The target is a HypC/HybG/HupF family hydrogenase formation chaperone from Pseudomonadota.

Target sequence: MCLAVPAQIISLDGTLAVAEMSGVKKQIDVTLTPEVVPGDWVVVHVGYALQRIDPLKAQETLAAMRTAGNLGSDAMAAS

Starting nanobody, numbered sequentially along the chain: QVQLQESGGGLVQAGGSLRLSCAASGRTSDDLGDGWFRQAPGKEREFVAAIALIFGVKNYADSVKGRFTISRDNAKNTVYLQMNSLKPEDTAVYYCAAAEMKGGTIKWRYWGQGTQVTVSS

A model of the two together, with the target as the first chain:
Amino acid sequence: MCLAVPAQIISLDGTLAVAEMSGVKKQIDVTLTPEVVPGDWVVVHVGYALQRIDPLKAQETLAAMRTAGNLGSDAMAAS
Amino acid sequence: QVQLQESGGGLVQAGGSLRLSCAASGRTSDDLGDGWFRQAPGKEREFVAAIALIFGVKNYADSVKGRFTISRDNAKNTVYLQMNSLKPEDTAVYYCAAAEMKGGTIKWRYWGQGTQVTVSS
Repeated sequence: MCLAVPAQIISLDGTLAVAEMSGVKKQIDVTLTPEVVPGDWVVVHVGYALQRIDPLKAQETLAAMRTAGNLGSDAMAAS
Repeated sequence: QVQLQESGGGLVQAGGSLRLSCAASGRTSDDLGDGWFRQAPGKEREFVAAIALIFGVKNYADSVKGRFTISRDNAKNTVYLQMNSLKPEDTAVYYCAAAEMKGGTIKWRYWGQGTQVTVSS
């Protein structure tokens, strides 16, 4: 099961980044994905990026999460 | 104290393959994953690949994606880099590294001594 959430890198400061996840900006650690630049997409687990992913894959993942979230109400606002 | 030792480097012709190994000892509960970096003469060290402890998720630099595969054998405490379709531009000293979280910050804290990979045309 996917336990990681897609996010888009907004800005970088050393090993820290601000990333946007469903309209919410959060600070994450990008040490394990050191090649990322602003605009890149990553999957995030517990505050750090695990993998850079291509934007099409990110959109597919977000679309799948939206479909699942419709069944269980809008839990993204609660997070 | 994490200790890392690379092996498997050498001379290979373009189009060939090599497998690098990185034996580790002394890991702590702060371990978050392992990676491979490389440094060619006159260039800065660059990221090649990483494997996170969490779910074994893998990440690759664009220049090696599709040709290199990182893997980890937890029973042997060893990380591998399978390098296929090698090119002269892959020539570098390859370093394995271990990432740890300390004080809320993740760093590539431990490094091996490096192993030379030379790809001839």

All structures and binding effects here are predicted by computation rather than measured in a laboratory.

## Design 1

Q: What do Ile54His and Phe55Gly, both in CDR2, do to the starting binder?

A: Computed binding drops sharply, so the start remains the working design. Ile54 originally rests against target His45, and Phe55 against target Leu3. The edited binder cannot be placed reliably. Losing hydrophobic surface may be the cause, but either edit could be responsible.

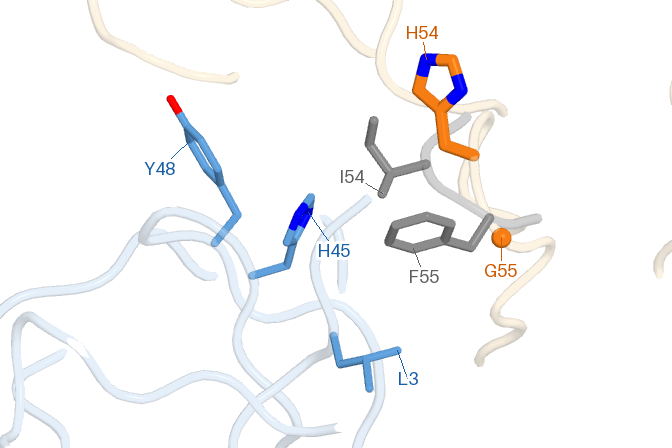
Ile54His and Phe55Gly near target Leu3, His45 and Tyr48, with old side chains gray, new ones orange and target residues blue. Dashes in these pictures mark polar contacts in a single prediction; only those that persist from model to model count as bonds in the text.

## Design 2

Q: How does Ala52Thr in CDR2 fare with Arg109Leu in CDR3?

A: The pair is predicted to weaken binding and is dropped. Ala52 only grazes target Leu32 and Leu50, while Arg109 has no lasting contact. Branched threonine might crowd the interface, but there is no dependable model of the new complex to confirm this.

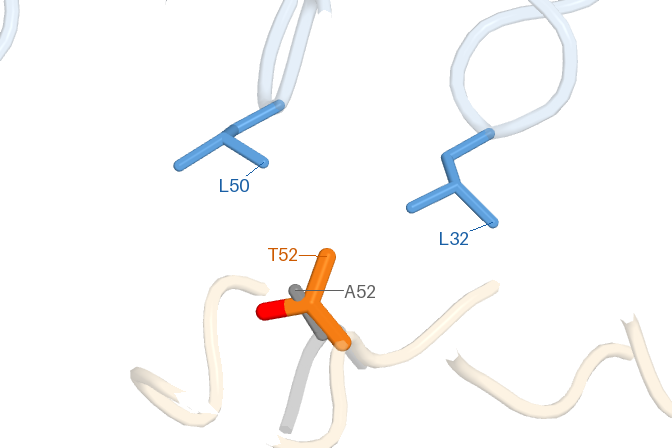
Ala52Thr beside target Leu32 and Leu50.

## Design 3

Q: What if Ala52Thr comes with Phe55Leu instead?

A: This is predicted to destabilize the complex greatly, and neither edit is kept. Leucine preserves the hydrophobic character of the side chain meeting target Leu3, yet the binder's placement becomes uncertain. Ala52Thr is common to both setbacks, which makes it suspect without isolating it.

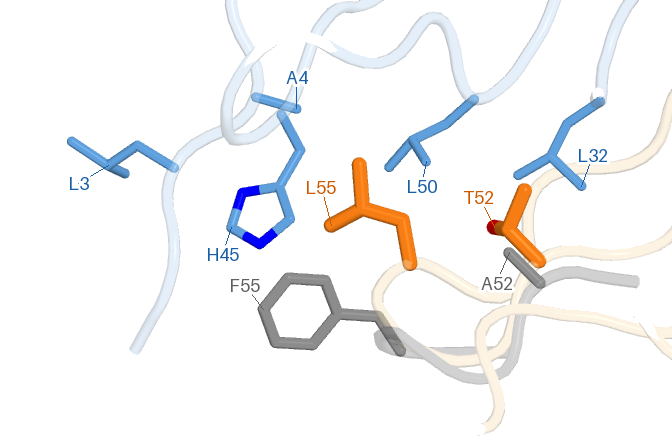
Phe55Leu and Ala52Thr with target Leu3, Ala4, Leu32, His45 and Leu50.

## Design 4

Q: What follows from Phe55Asp plus the CDR3 edit Lys102Ser?

A: Computed binding falls steeply, and the working design stands. Lys102 has no regular partner, whereas Phe55 lies against target Leu3. A carboxylate would plausibly suit that nonpolar neighbor poorly, though the new contacts cannot be established.

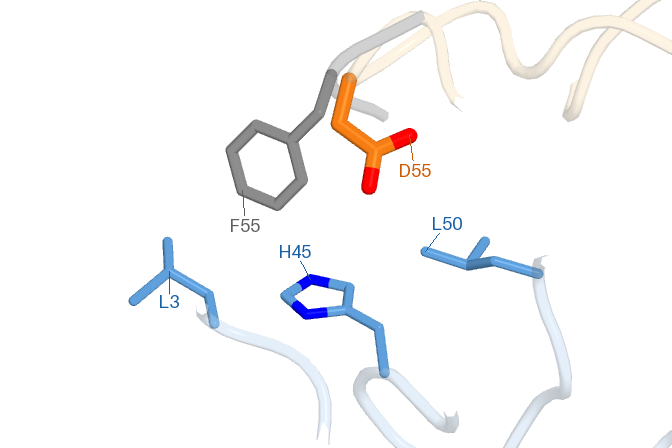
Phe55Asp, overlaid on the earlier design's pose, near target Leu3, His45 and Leu50.

## Design 5

Q: How does the complex respond to Asn59His in CDR2 and Thr105Pro in CDR3?

A: It is predicted to be much less stable, so both edits are discarded. Asn59 hydrogen-bonds to target Glu35 and the backbone of Arg52, and touches Gln51; binder Thr105 just brushes target Asp29. No trustworthy arrangement emerges afterward. Histidine may disrupt those bonds, or proline may constrain CDR3.

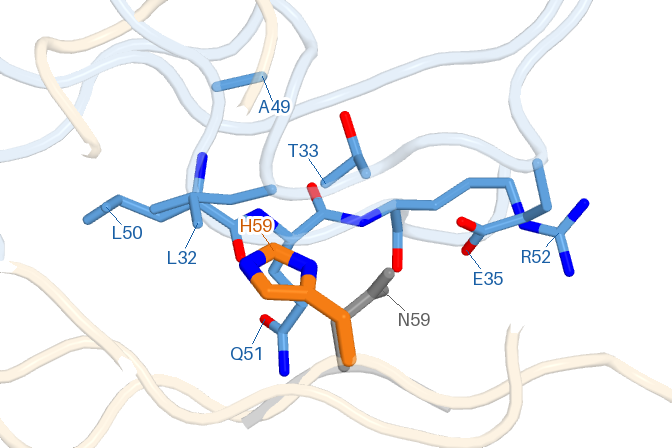
Asn59His, superimposed on the earlier design's pose, near target Glu35, Gln51 and Arg52.

## Design 6

Q: What happens with Val57Tyr in CDR2 and Thr105Arg?

A: Computed binding goes up, and this becomes the working design. Tyr57 keeps valine's contacts with target Leu50 and Gln51 and also reaches Ala4 and Val43, so its ring appears to cover a largely nonpolar patch more fully. Arg105 hydrogen-bonds to target Thr15 and lies against Leu16, while binder Asn59 gains contact with target Thr33. Either edit could supply the benefit.

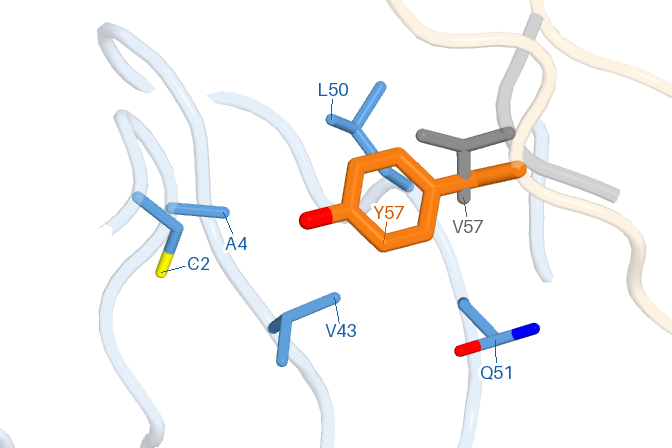
Val57Tyr among target Cys2, Ala4, Val43, Leu50 and Gln51.

## Design 7

Q: What is the effect of Lys58Tyr in CDR2 with Met101Phe in CDR3?

A: They are predicted to weaken binding and are set aside. Lys58 makes a backbone hydrogen bond to target Gln51, which Tyr58 hardly reaches. Neither residue at binder position 101 engages the target steadily, and binder Ile106 loses its backbone bond to target Asp29. The added rings may shift the loops out of alignment.

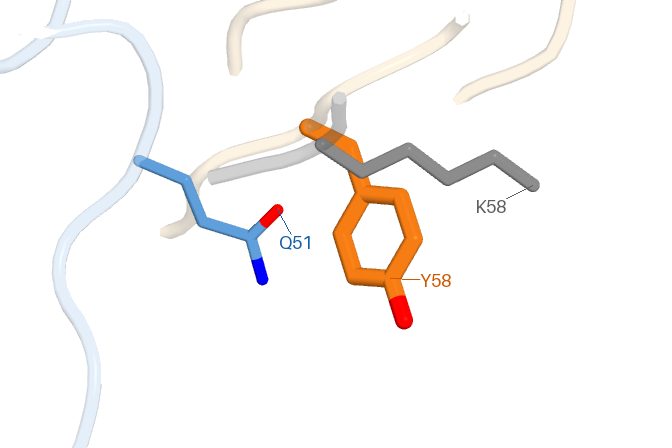
Lys58Tyr beside target Gln51.

## Design 8

Q: What does Asn59Asp do on its own?

A: It is predicted to destabilize the complex severely, so Asn59 stays. Asparagine bonds to target Glu35 and the Arg52 backbone; with aspartate, the binding geometry is unresolved. Aspartate is similar in size but lacks the amide's hydrogen-bond donor and brings negative charge near target Glu35, which may explain the loss.

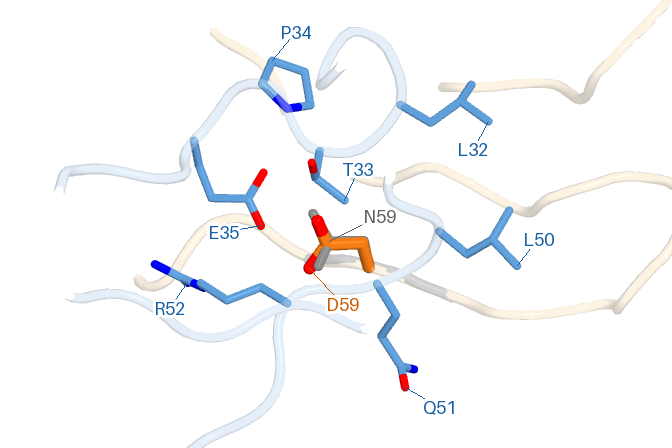
Asn59Asp, laid over the earlier design's pose, near target Thr33, Glu35, Gln51 and Arg52.

## Design 9

Q: How do Leu32Ile in the binder's CDR1 and Leu53Ser in CDR2 fare?

A: Together they are predicted to strengthen binding, and both join the working design. Binder Leu32 only skims target Leu32 and Tyr48, whereas Ile32 settles against Tyr48, as binder Met101 now does too. Position 53 has no stable contact before or after. Better nonpolar packing around the target's ring is a plausible reason, though serine could contribute indirectly.

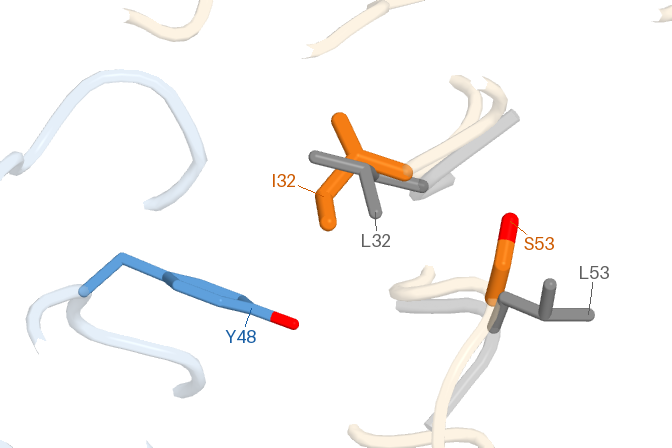
Leu32Ile and Leu53Ser with target Tyr48.

## Design 10

Q: What comes of Met101Leu alone?

A: Computed binding goes down, and methionine is retained. Both side chains contact target Tyr48, and binder Ile106 even gains contact with target Leu32, so the contacts do not explain the decline.

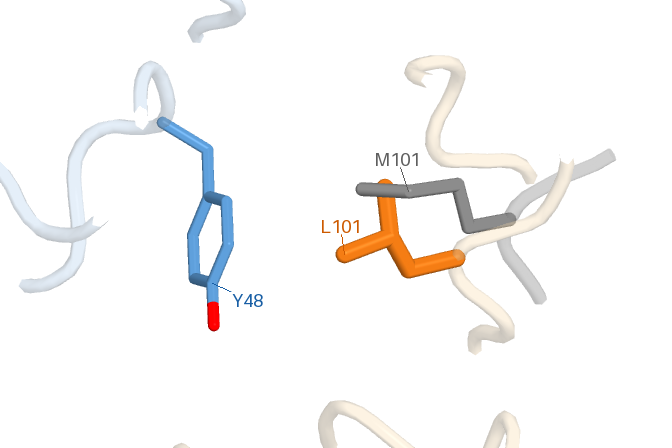
Met101Leu next to target Tyr48.

## Design 11

Q: What happens when Tyr57Phe removes a hydroxyl?

A: Predicted binding is about the same, and the working design keeps Tyr57. Phenylalanine still covers target Val43, Leu50 and Gln51 but no longer reaches Ala4. The hydroxyl and that outer contact both seem dispensable.

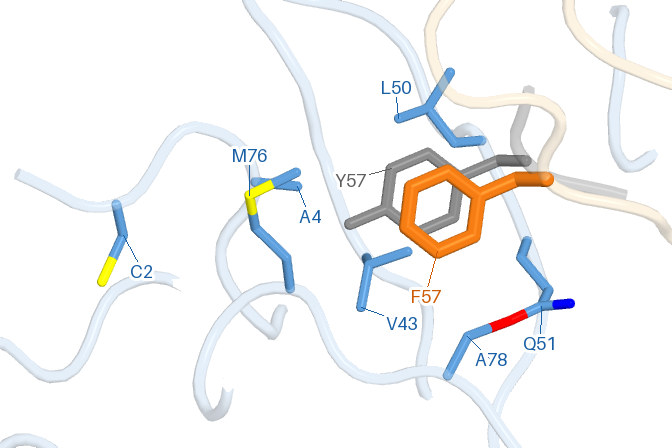
Tyr57Phe near target Ala4, Val43, Leu50 and Gln51.

## Design 12

Q: How does Arg105Phe, swapping a charge for a ring, affect the complex?

A: Computed binding is essentially unchanged, and Arg105 remains. Arginine's hydrogen bond to target Thr15 disappears, and phenylalanine finds no consistent partner. That bond therefore appears to contribute little.

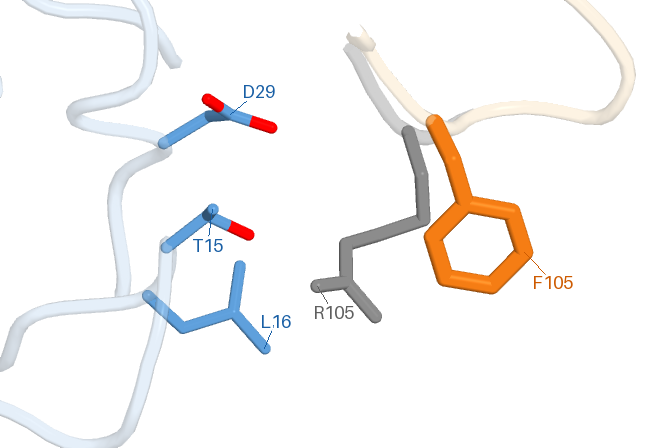
Arg105Phe with target Thr15, Leu16 and Asp29.

## Design 13

Q: What does the larger ring of Tyr57Trp do?

A: It is predicted to destabilize the complex and is not adopted. Tryptophan meets target Ala4, Val43, Leu50 and Gln51, just as tyrosine does. The contacts give no clear reason, although the extra bulk may fit less comfortably.

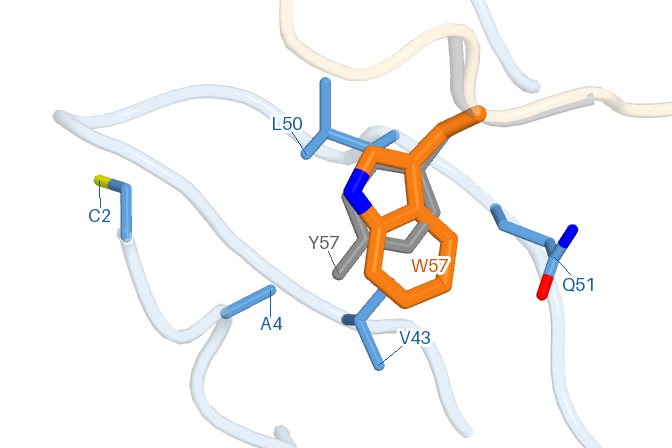
Tyr57Trp among target Cys2, Ala4, Val43, Leu50 and Gln51.

## Design 14

Q: What results from combining Tyr57Val with Asn59His?

A: Predicted binding is far weaker, so neither edit carries forward. In the working design, Tyr57 covers the patch around target Val43 and Leu50, and binder Asn59 bonds to the backbone of target Arg52. The variant has no convincing bound position; both interactions may suffer.

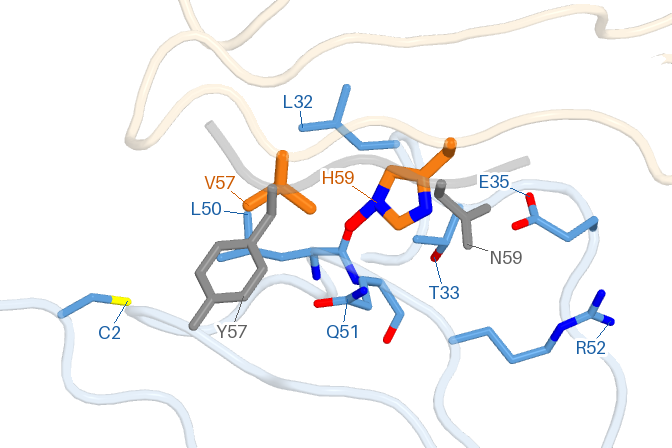
Asn59His and Tyr57Val near target Thr33, Glu35, Leu50, Gln51 and Arg52.

## Design 15

Q: What if Asn59His accompanies Ile32Phe?

A: Computed binding plunges, and the pair is rejected. Phe32 extends from target Tyr48 to Leu32 and Leu50. Binder Gly104 gains a backbone bond to target Tyr48, and binder Ile106 reaches target Leu32. His59, however, trades the bond to target Arg52's backbone for one to Pro34's and leaves Gln51. Every design replacing Asn59 fares much worse, suggesting that its geometry matters more than added packing, though Phe32 may share the blame.

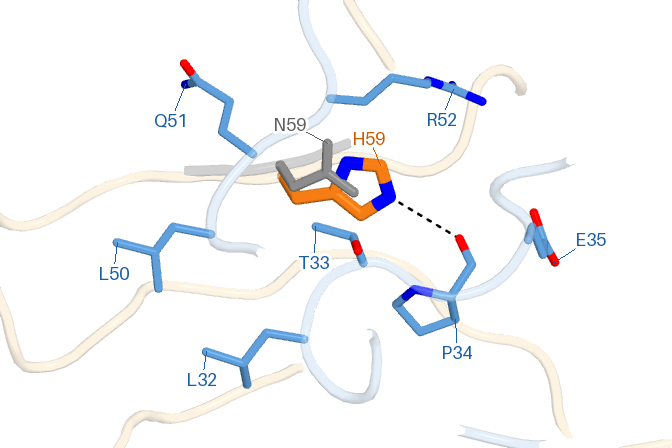
Asn59His with target Thr33, Pro34, Gln51 and Arg52.

## Design 16

Q: How does Ile106Tyr in CDR3 change binding?

A: The edit is predicted to weaken it, so Ile106 stays. Isoleucine lies against target Asp29, Thr31 and Tyr48, with backbone hydrogen bonds to Asp29 and Thr31. Tyrosine loses the Asp29 bond and the packing against Thr31, while binder Met101 parts from target Tyr48. The larger side chain probably displaces the loop.

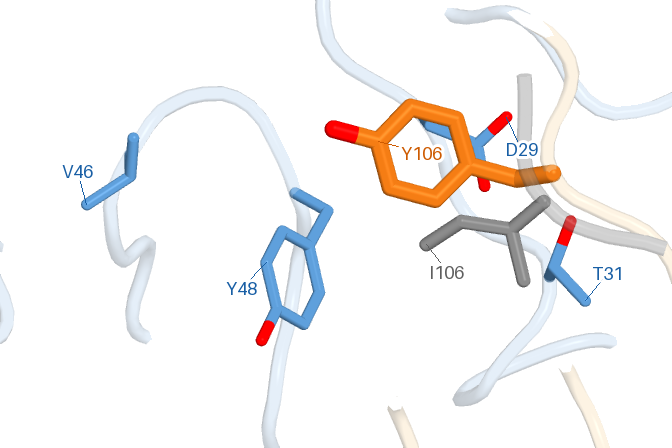
Ile106Tyr among target Asp29, Thr31, Val46 and Tyr48.

## Design 17

Q: What about the smaller side chains of Arg105Leu and Ile106Val?

A: Computed binding declines, leaving the working design as it is. Leu105 loses the bond to target Thr15. Val106 holds on to target Thr31 but gives up Tyr48 and the backbone bond to Asp29. Since design 12 tolerates losing arginine, valine's shorter reach is the likelier cause, although it is not tested alone.

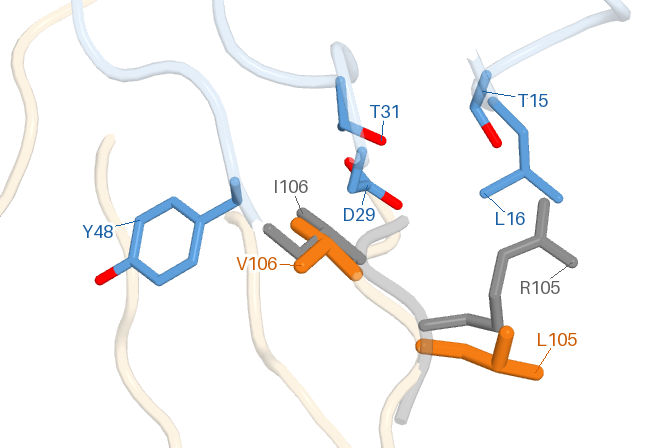
Ile106Val and Arg105Leu with target Thr15, Leu16, Asp29, Thr31 and Tyr48.

## Design 18

Q: What does Phe55Gly do by itself?

A: It is predicted to stabilize the complex and enters the working design. Phe55 by now leans on target Cys2, while glycine makes no persistent contact, so contacts do not account for the gain. Glycine may let CDR2 relax. This casts suspicion on Ile54His in design 1, although the surrounding sequence has also changed.

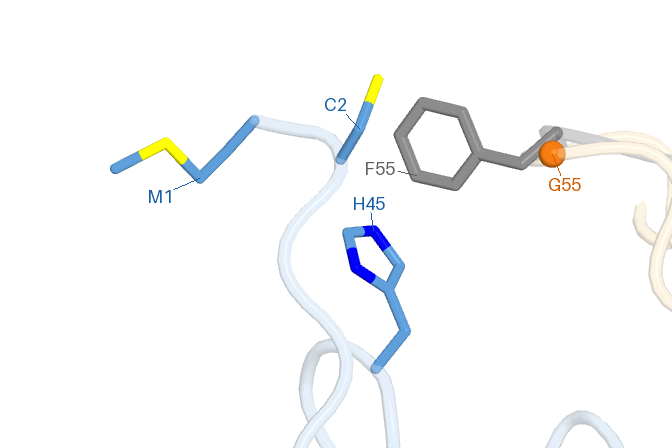
Phe55Gly near target Met1, Cys2 and His45.

## What the predictions favor

Design 18 is the best overall, carrying Leu32Ile, Leu53Ser, Phe55Gly, Val57Tyr and Thr105Arg. Its computed binding is far better than the starting binder's, and its interface is modelled with moderate confidence.

Final sequence: QVQLQESGGGLVQAGGSLRLSCAASGRTSDDIGDGWFRQAPGKEREFVAAIASIGGYKNYADSVKGRFTISRDNAKNTVYLQMNSLKPEDTAVYYCAAAEMKGGRIKWRYWGQGTQVTVSS

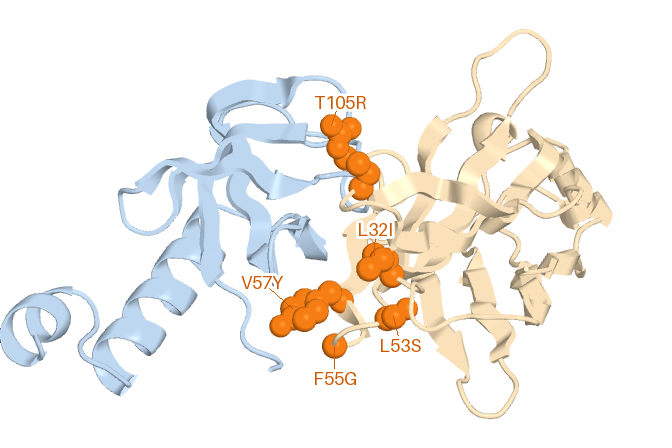
The whole final complex, with the target pale blue, the binder pale orange and side chains that differ from the start as orange spheres.

In the binder's CDR2, the predictions favor tyrosine or phenylalanine at 57, covering target Val43, Leu50 and Gln51. They also favor Asn59, bonded to the backbone of target Arg52, and glycine over phenylalanine at 55. Lys58 supplies a backbone bond to target Gln51 that seems worth preserving.

Around target Tyr48, they favor medium-sized nonpolar side chains: the binder's Ile32, Met101 and Ile106, the last also forming backbone bonds to target Asp29 and Thr31. Binder position 105 is more permissive, accepting arginine or phenylalanine.

Other modelled contacts are never tested by an edit. Framework Phe47 meets target Pro34 and Glu35, and framework Asp62 forms a salt bridge with target Arg52. In CDR3, Trp108 rests on target Thr31 and Leu32 and bonds to the Thr31 backbone.

The predictions argue most strongly against replacing the binder's Asn59, and also against tryptophan at 57, leucine at 101 and tyrosine at 106. On the less certain evidence of paired edits, they favor keeping Ala52 small and leaving Ile54 against target His45.